# Mutations in a minibinder against archaeal SepF

The target was the cell division protein SepF from a Thermoplasmata archaeon: MAKSGILRRHHGAETLEEGSFLDLGAMGFEGEDSPLGSRGTVRMAEVLRYEDVGTYSKLAYQGDIVVLDYTSIANDQVAMRRMSLDLKNVSKDIGGDVAGIAKNLICITPAGVRVDRQKLRPTL

The starting design was a helical minibinder of 80 residues: SSLKERRKFPSLLVSSLMALSEGGVDAAKQVVEAFKELAGGNKKKFLAYARVFFQVVKGIFPDNKELIEAVEKELKKAAS

Structure prediction before any mutation:
């Protein structure tokens, strides 16, 4: 927060942190207009059982990008089929997208956000 | 920000994560250049994109220190 006295040599040649890089955490703040919008964030969630999919999908309805880590159910074919069907319905309801982004990770995007589908498993 | 900007950045963010997952450190330069291109030469926009992108990379690939370092290096290079 500070900006002045204690943190810096006020009058002389100030010394920047040696080898320091532009502080990415302190930038990017012209008001509330982040590149994701005022309410959009990226949420990471573990899917431990089928029911968790519905709970986390609600966050995408609210404008978040939701990344589901389904490692815990990845070898359960019944759970995976149920999750896939539910995510398909979520995608249609939201007007966003659902795409695998990495091993055991599926991303749900909010309305108006599209994902390039030519990745790990191209559709057709 | 506008609705158009809200749509383009999230889409690129997700595509970037896919590219990093598939290509590892070799994809870092390409992905960072894509965010710089999206910013259209506006440094404040690029830094806002970079901040969100880097936080997400660390969250998605928390154990891939080499990837995180490569992305950070490319972000610093692109920000200068």
């Amino acid at each position: 927060m500070a900006k002045s006295g204690i943190l810096r040599r006020h009058h002389g040649a100030e010394t920047l942190e040696e080898g320091s890089f532009l502080d990415l955490g302190a930038m990017g703040f012209e008001g509330e207009d982040s590149p994701l919008g005022s309410r959009g964030t990226v949420r990471m969630a573990e899917v431990l059982r089928y029911e968790d999919v519905g709970t986390y999908s609600k966050l995408a309805y609210q404008g978040d990008i939701v990344v589901l880590d389904y490692t815990s159910i990845a070898n359960d074919q019944v759970a995976m089929r149920r999750m896939s069907l539910d995510l398909k319905n979520v995608s249609k309801d939201i007007g966003g997208d659902v795409a695998g982004i990495a091993k055991n990770l599926i991303c749900i995007t909010p309305a108006g956000v599209r994902v390039d589908r030519q990745k790990l498993r191209p559709t057709l | 920000s506008s609705l158009k900007e809200r749509r383009k950045f999230p889409s690129l963010l997700v595509s970037s994560l896919m590219a990093l997952s598939e290509g590892g450190v070799d994809a870092a330069k390409q992905v960072v250049e894509a965010f710089k291109e999206l910013a259209g030469g506006n440094k404040k926009k690029f830094l806002a994109y970079a901040r969100v992108f880097f936080q997400v990379v660390k969250g998605i690939f928390p154990d891939n220190k080499e990837l995180i370092e490569a992305v950070e290096k490319e972000l610093k290079k692109a920000a200068s």

The site on SepF combined largely hydrophobic strands with neighboring loops. Binder helix 1 laid V14, M18 and S21 across target strand residues I65, C107, I101 and A102, while its S11 hydrogen-bonded to the backbone of target R114. Helix 3 set V56 and I60 against target V42, M44 and V67. Both helices met the target loop carrying P35 and L36.

All structures here were computed rather than measured, so every effect on binding is a prediction. Each candidate was made from, and compared with, the best design so far, called the parent.

## R7Q

Binder R7, in helix 1, rested against target G112. As a result of its mutation to glutamine, predicted affinity was gained, and the candidate became the parent. Q7 kept the G112 contact while the binder shifted position. A shorter, neutral side chain may have suited this loop better, although no new contact explained the gain.

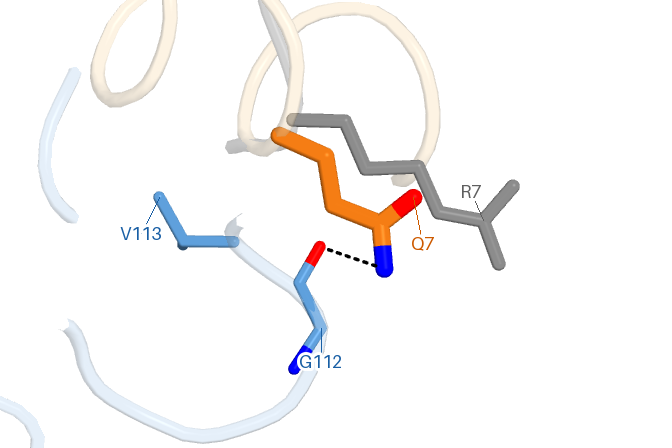
R7Q, with the old side chain in gray, the new one in orange, and target G112 and V113 in blue. These views use one predicted model apiece and draw its polar contacts as dashes; the description keeps to bonds found in a majority of the models.

## L17G

L17, further along binder helix 1, only grazed target I101. The model indicated that glycine here greatly weakened the interface, and the parent was kept. The candidate could not be placed on the target with confidence. Glycine removes the hydrophobic side chain and favors helices poorly, so the mutation may have undermined the helix itself.

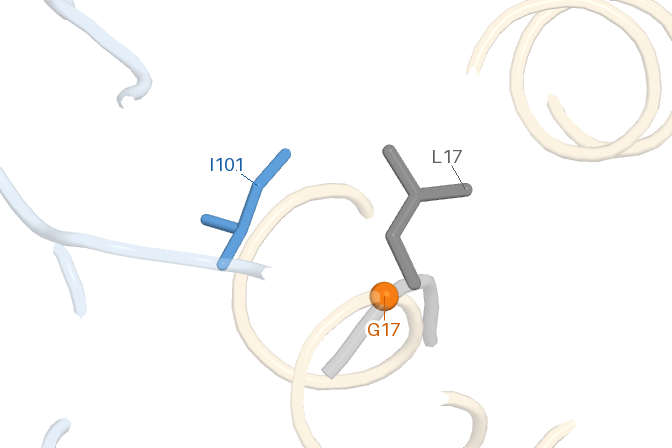
L17G, shown with target I101.

## S21N and F54Y

Binder S21, in helix 1, touched target A102, whereas F54, in helix 3, had no consistent partner on the target. The predicted effect of the two mutations on binding was favorable, and both were carried forward. N21 still met A102, Y54 made no lasting contact, and binder V14 lost touch with target I65. These contacts did not explain the gain, and neither mutation could be credited alone.

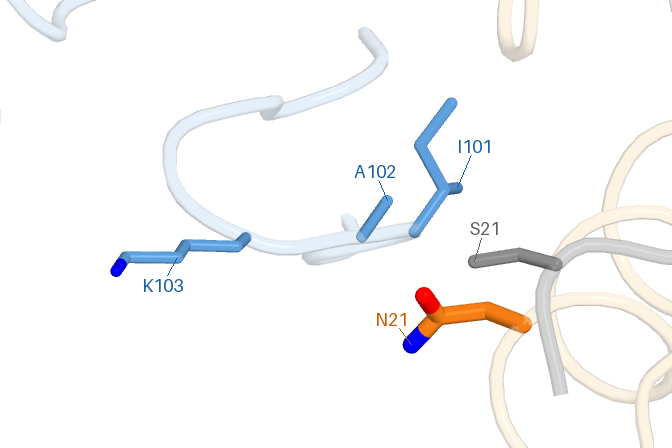
S21N, shown with target I101, A102 and K103.

## N21I

The binder's new N21 lay against target A102. With isoleucine in its place, much predicted affinity was lost, so asparagine stayed. No reliable binding arrangement emerged. Serine and asparagine are both small and polar, which suggests that a hydrophobic, beta-branched residue fitted this part of helix 1 poorly.

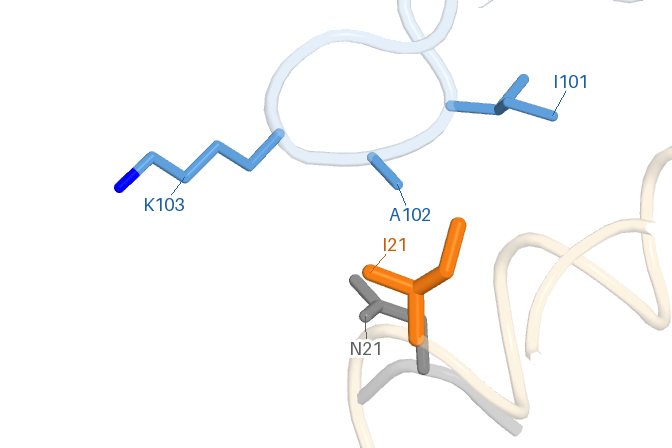
N21I, shown with target I101, A102 and K103.

## R6A

Binder R6, in helix 1, made only glancing contact with target P35. According to the model, alanine weakened the interface, and the mutation was dropped. A6 brushed P35 just as lightly, leaving the cause unclear. A longer side chain may have offered some benefit near this loop.

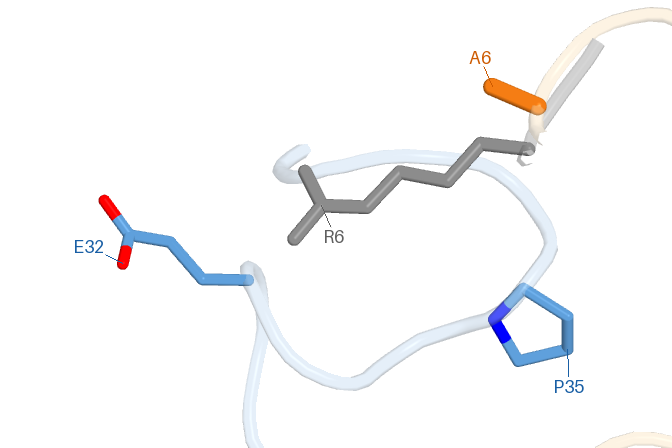
R6A, shown with target E32 and P35.

## K44E

K44, in binder helix 3, had no persistent contact with the target. Reversing its charge with glutamate had an unfavorable computed effect on binding, and lysine was retained. E44 also found no partner, but the binder moved on the site. Longer-range repulsion from acidic target residues such as D33 was one possibility, though direct contacts gave no explanation.

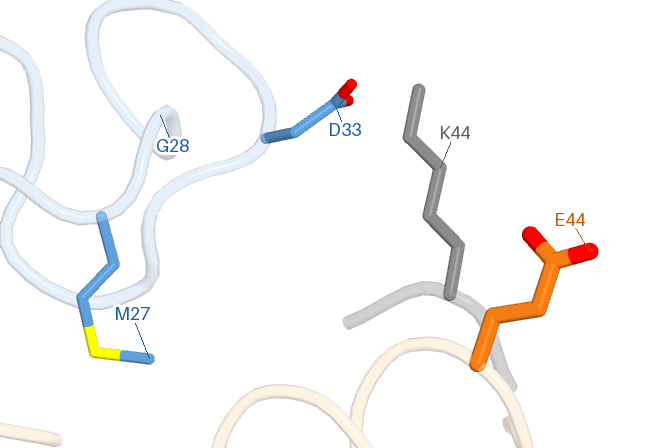
K44E, shown with target M27, G28 and D33.

## P10A

Binder P10 sat in helix 1 against target L36 and V113. Its mutation to alanine brought a large gain in predicted affinity, and this candidate became the parent.

A10 kept V113 and exchanged L36 for the target strand residue I65. The binder resettled, with its R6 now against target L36 and G37 and its L17 against target I101. Proline lacks the amide hydrogen needed for a helical hydrogen bond, so alanine probably allowed a more regular helix that lay better along the site.

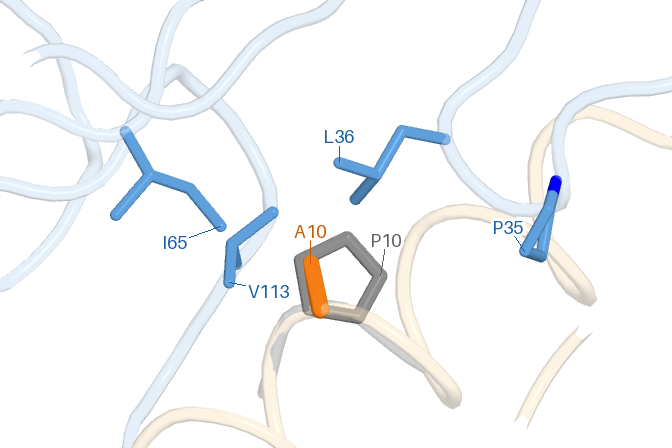
P10A, shown with target P35, L36, I65 and V113.

## R6D

In the new parent, binder R6 leaned on target L36 and G37. Aspartate left the modeled interface about as strong as before and was not adopted. D6 touched target P35 and L36, and binder Q30 gained a hydrogen bond to the backbone of target R121. Binder Q55 and F61 lost target M27 and A102, respectively. Positive charge at position 6 appeared dispensable in this parent.

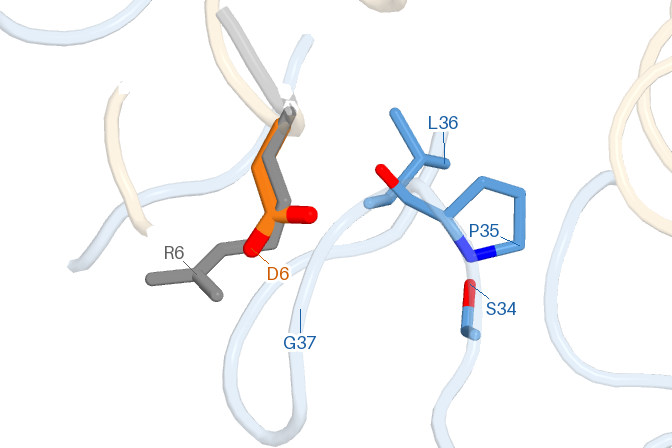
R6D, shown with target S34, P35, L36 and G37.

## V52F

V52, in binder helix 3, contacted target F29 and P35. The predicted effect of phenylalanine on binding was roughly neutral, so valine remained. F52 kept both partners and added target G25, L36 and V42, while binder I60 reached target L24. However, binder A48 lost target F29 and P35, and binder R6 lost target G37. The larger ring seemed to redistribute packing without improving it.

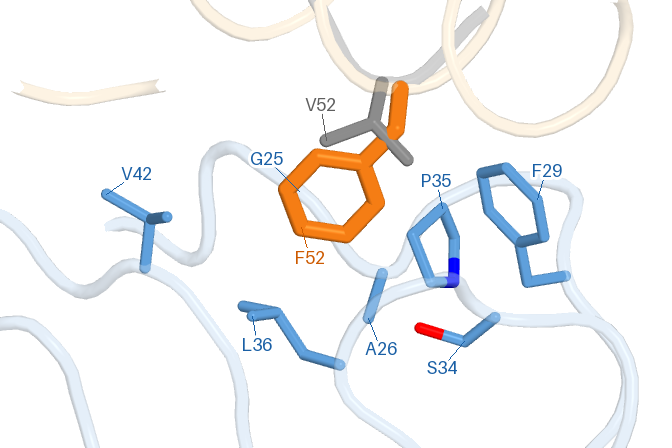
V52F, shown with target residues including G25, F29, P35, L36 and V42.

## F9G and L12F

In binder helix 1, F9 covered target P35 and L36, and L12 met target K119. As a result of the paired mutations, predicted affinity fell steeply, and neither was kept.

G9 scarcely reached P35 and L36, and F12 only skimmed target L120. The binder shifted, bringing its Y54 and L75 onto target F21, while its L17 and I60 left target I101 and its V52 left target F29. Loss of the ring at 9, glycine's flexibility or added bulk at 12 could each have contributed.

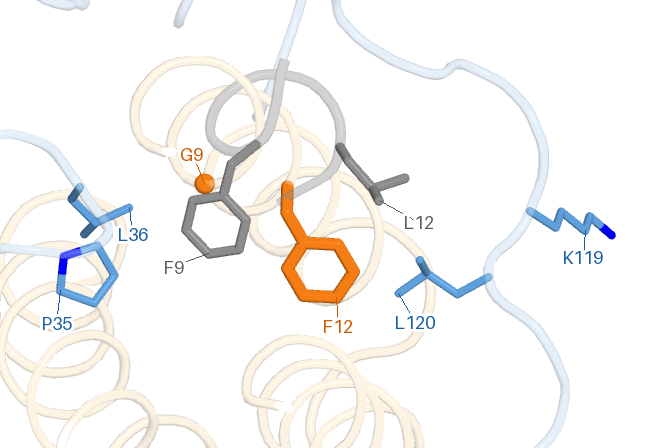
F9G and L12F, shown with target P35, L36, K119 and L120.

## L17A and I60M

Binder L17 and I60 converged on target I101 from helices 1 and 3, with I60 also touching target V67 and L105. The model gave this pair of mutations a much weaker interface, and the parent stood.

A17 hardly reached I101, while M60 retained all three partners and added target M44. The repositioned binder gained some packing elsewhere, but lost the hydrogen bond from its S15 to the backbone of target D116, and its Q55 left target M27. Together with L17G, this suggested a need for bulk at 17, although methionine could have shared responsibility.

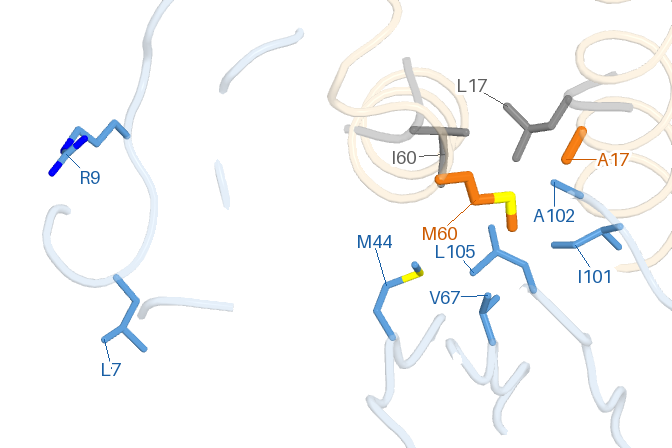
L17A and I60M, shown with target residues including M44, V67, I101 and L105.

## Q7G

By this stage, binder Q7 hydrogen-bonded to the backbone of target A111 and lay against G112 and V113. The computed effect of glycine on binding was strongly unfavorable, so glutamine stayed. G7 retained only a faint contact with V113, and binder I60 and F61 lost target I101 and A102, respectively. The mutation probably removed an anchor on this loop and may also have loosened helix 1.

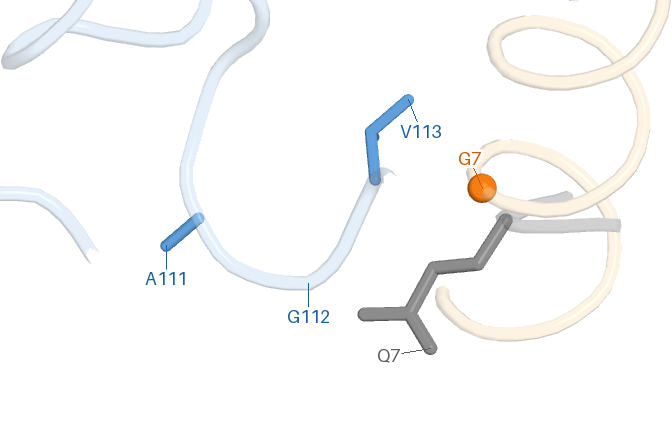
Q7G, shown with target A111, G112 and V113.

## M18F

M18, in binder helix 1, rested on target strand residues A99 and I101. With phenylalanine, predicted affinity was essentially neither gained nor lost, and methionine was kept. F18 met target V115 and R117 instead. Binder V14, S15 and D26 gained packing against target T109, D116 and P122, respectively, while binder N21 lost target A102. The new contacts apparently balanced those given up.

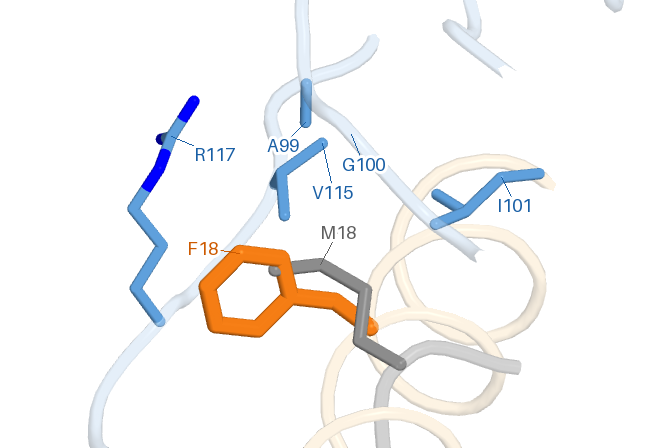
M18F, shown with target A99, G100, I101, V115 and R117.

## F9Y

Binder F9 lay over target P35 and L36. In the model, tyrosine left the strength of the interface largely intact, and the parent was unchanged. Y9 held both contacts, while binder I60 gained target L24 and binder A48 lost target P35. The shared aromatic ring probably did the packing, with little help from the hydroxyl.

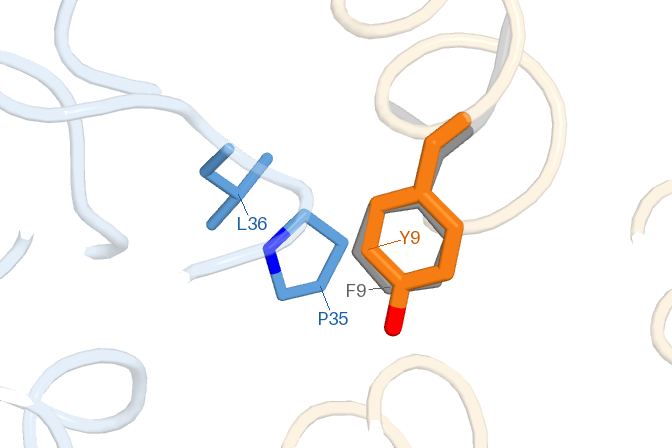
F9Y, shown with target P35 and L36.

## R6Q

This mutation placed a neutral amide where binder R6 touched target L36 and G37. Its predicted effect on binding was negligible, and it was not carried forward. Q6 preserved both contacts, and binder Q30 gained a hydrogen bond to the backbone of target R121. Packing against this loop again seemed independent of charge.

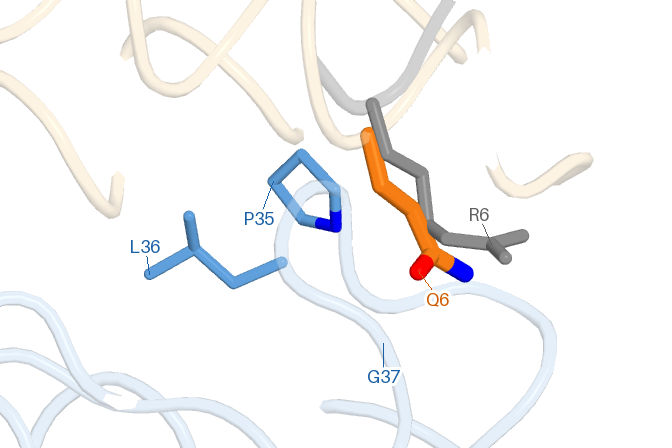
R6Q, shown with target P35, L36 and G37.

## R6I

Here a branched hydrophobic residue replaced binder R6 beside target L36 and G37. As a result, expected affinity hardly changed, and arginine remained. I6 met the same two residues, while binder Q55 lost target M27. The position appeared to accept varied side chains larger than alanine, although alanine had been tried only in an earlier parent.

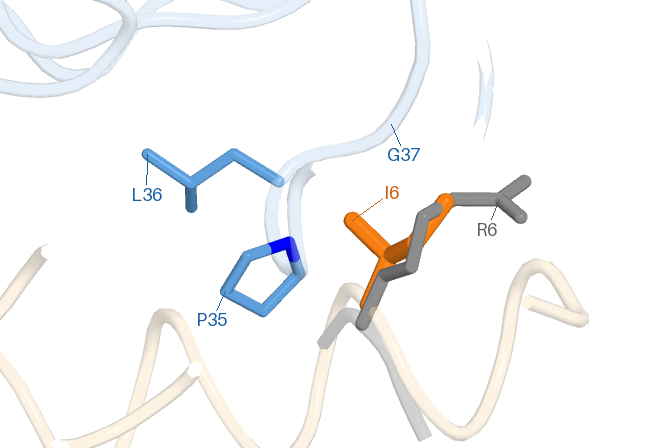
R6I, shown with target P35, L36 and G37.

## The resulting design

The best design was the P10A candidate, which also carried R7Q, S21N and F54Y: SSLKERQKFASLLVSSLMALNEGGVDAAKQVVEAFKELAGGNKKKFLAYARVFYQVVKGIFPDNKELIEAVEKELKKAAS

Its predicted binding was far better than that of the starting design, and its interface was modeled with confidence.

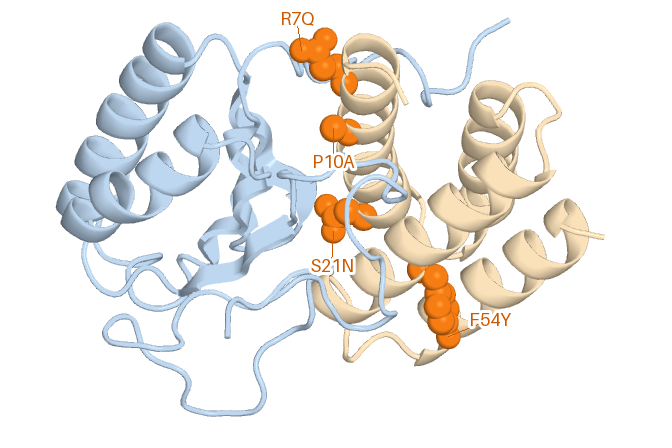
The final complex, with the target in pale blue, the binder in pale orange, and side chains that differ from the start as orange spheres.

## What this site wants from a binder

The predictions favored hydrophobic coverage of the target strands from two helices. Binder A10 and V14 covered target I65, L17 and M18 met target I101, V56 met target V42, and I60 spanned target V67, I101 and L105. Alanine in place of proline at 10 gave the largest predicted gain. Against the target's P35 and L36 loop, either phenylalanine or tyrosine served at binder position 9.

Around this core, polar side chains engaged the target backbone: binder Q7, S11, S15 and Q30 hydrogen-bonded to target A111, R114, D116 and L120, respectively. Of these, only position 7 was varied, and glutamine was preferred to arginine or glycine. At binder position 21, the predictions favored a small polar residue over isoleucine.

The predictions also argued against glycine at binder positions 7 and 17, the pairs F9G with L12F and L17A with I60M, and, in an earlier parent, R6A and K44E. Phenylalanine at 18 or 52 was tolerated without benefit. Overall, they favored an uninterrupted helix 1 that kept both its hydrophobic face and its polar anchors.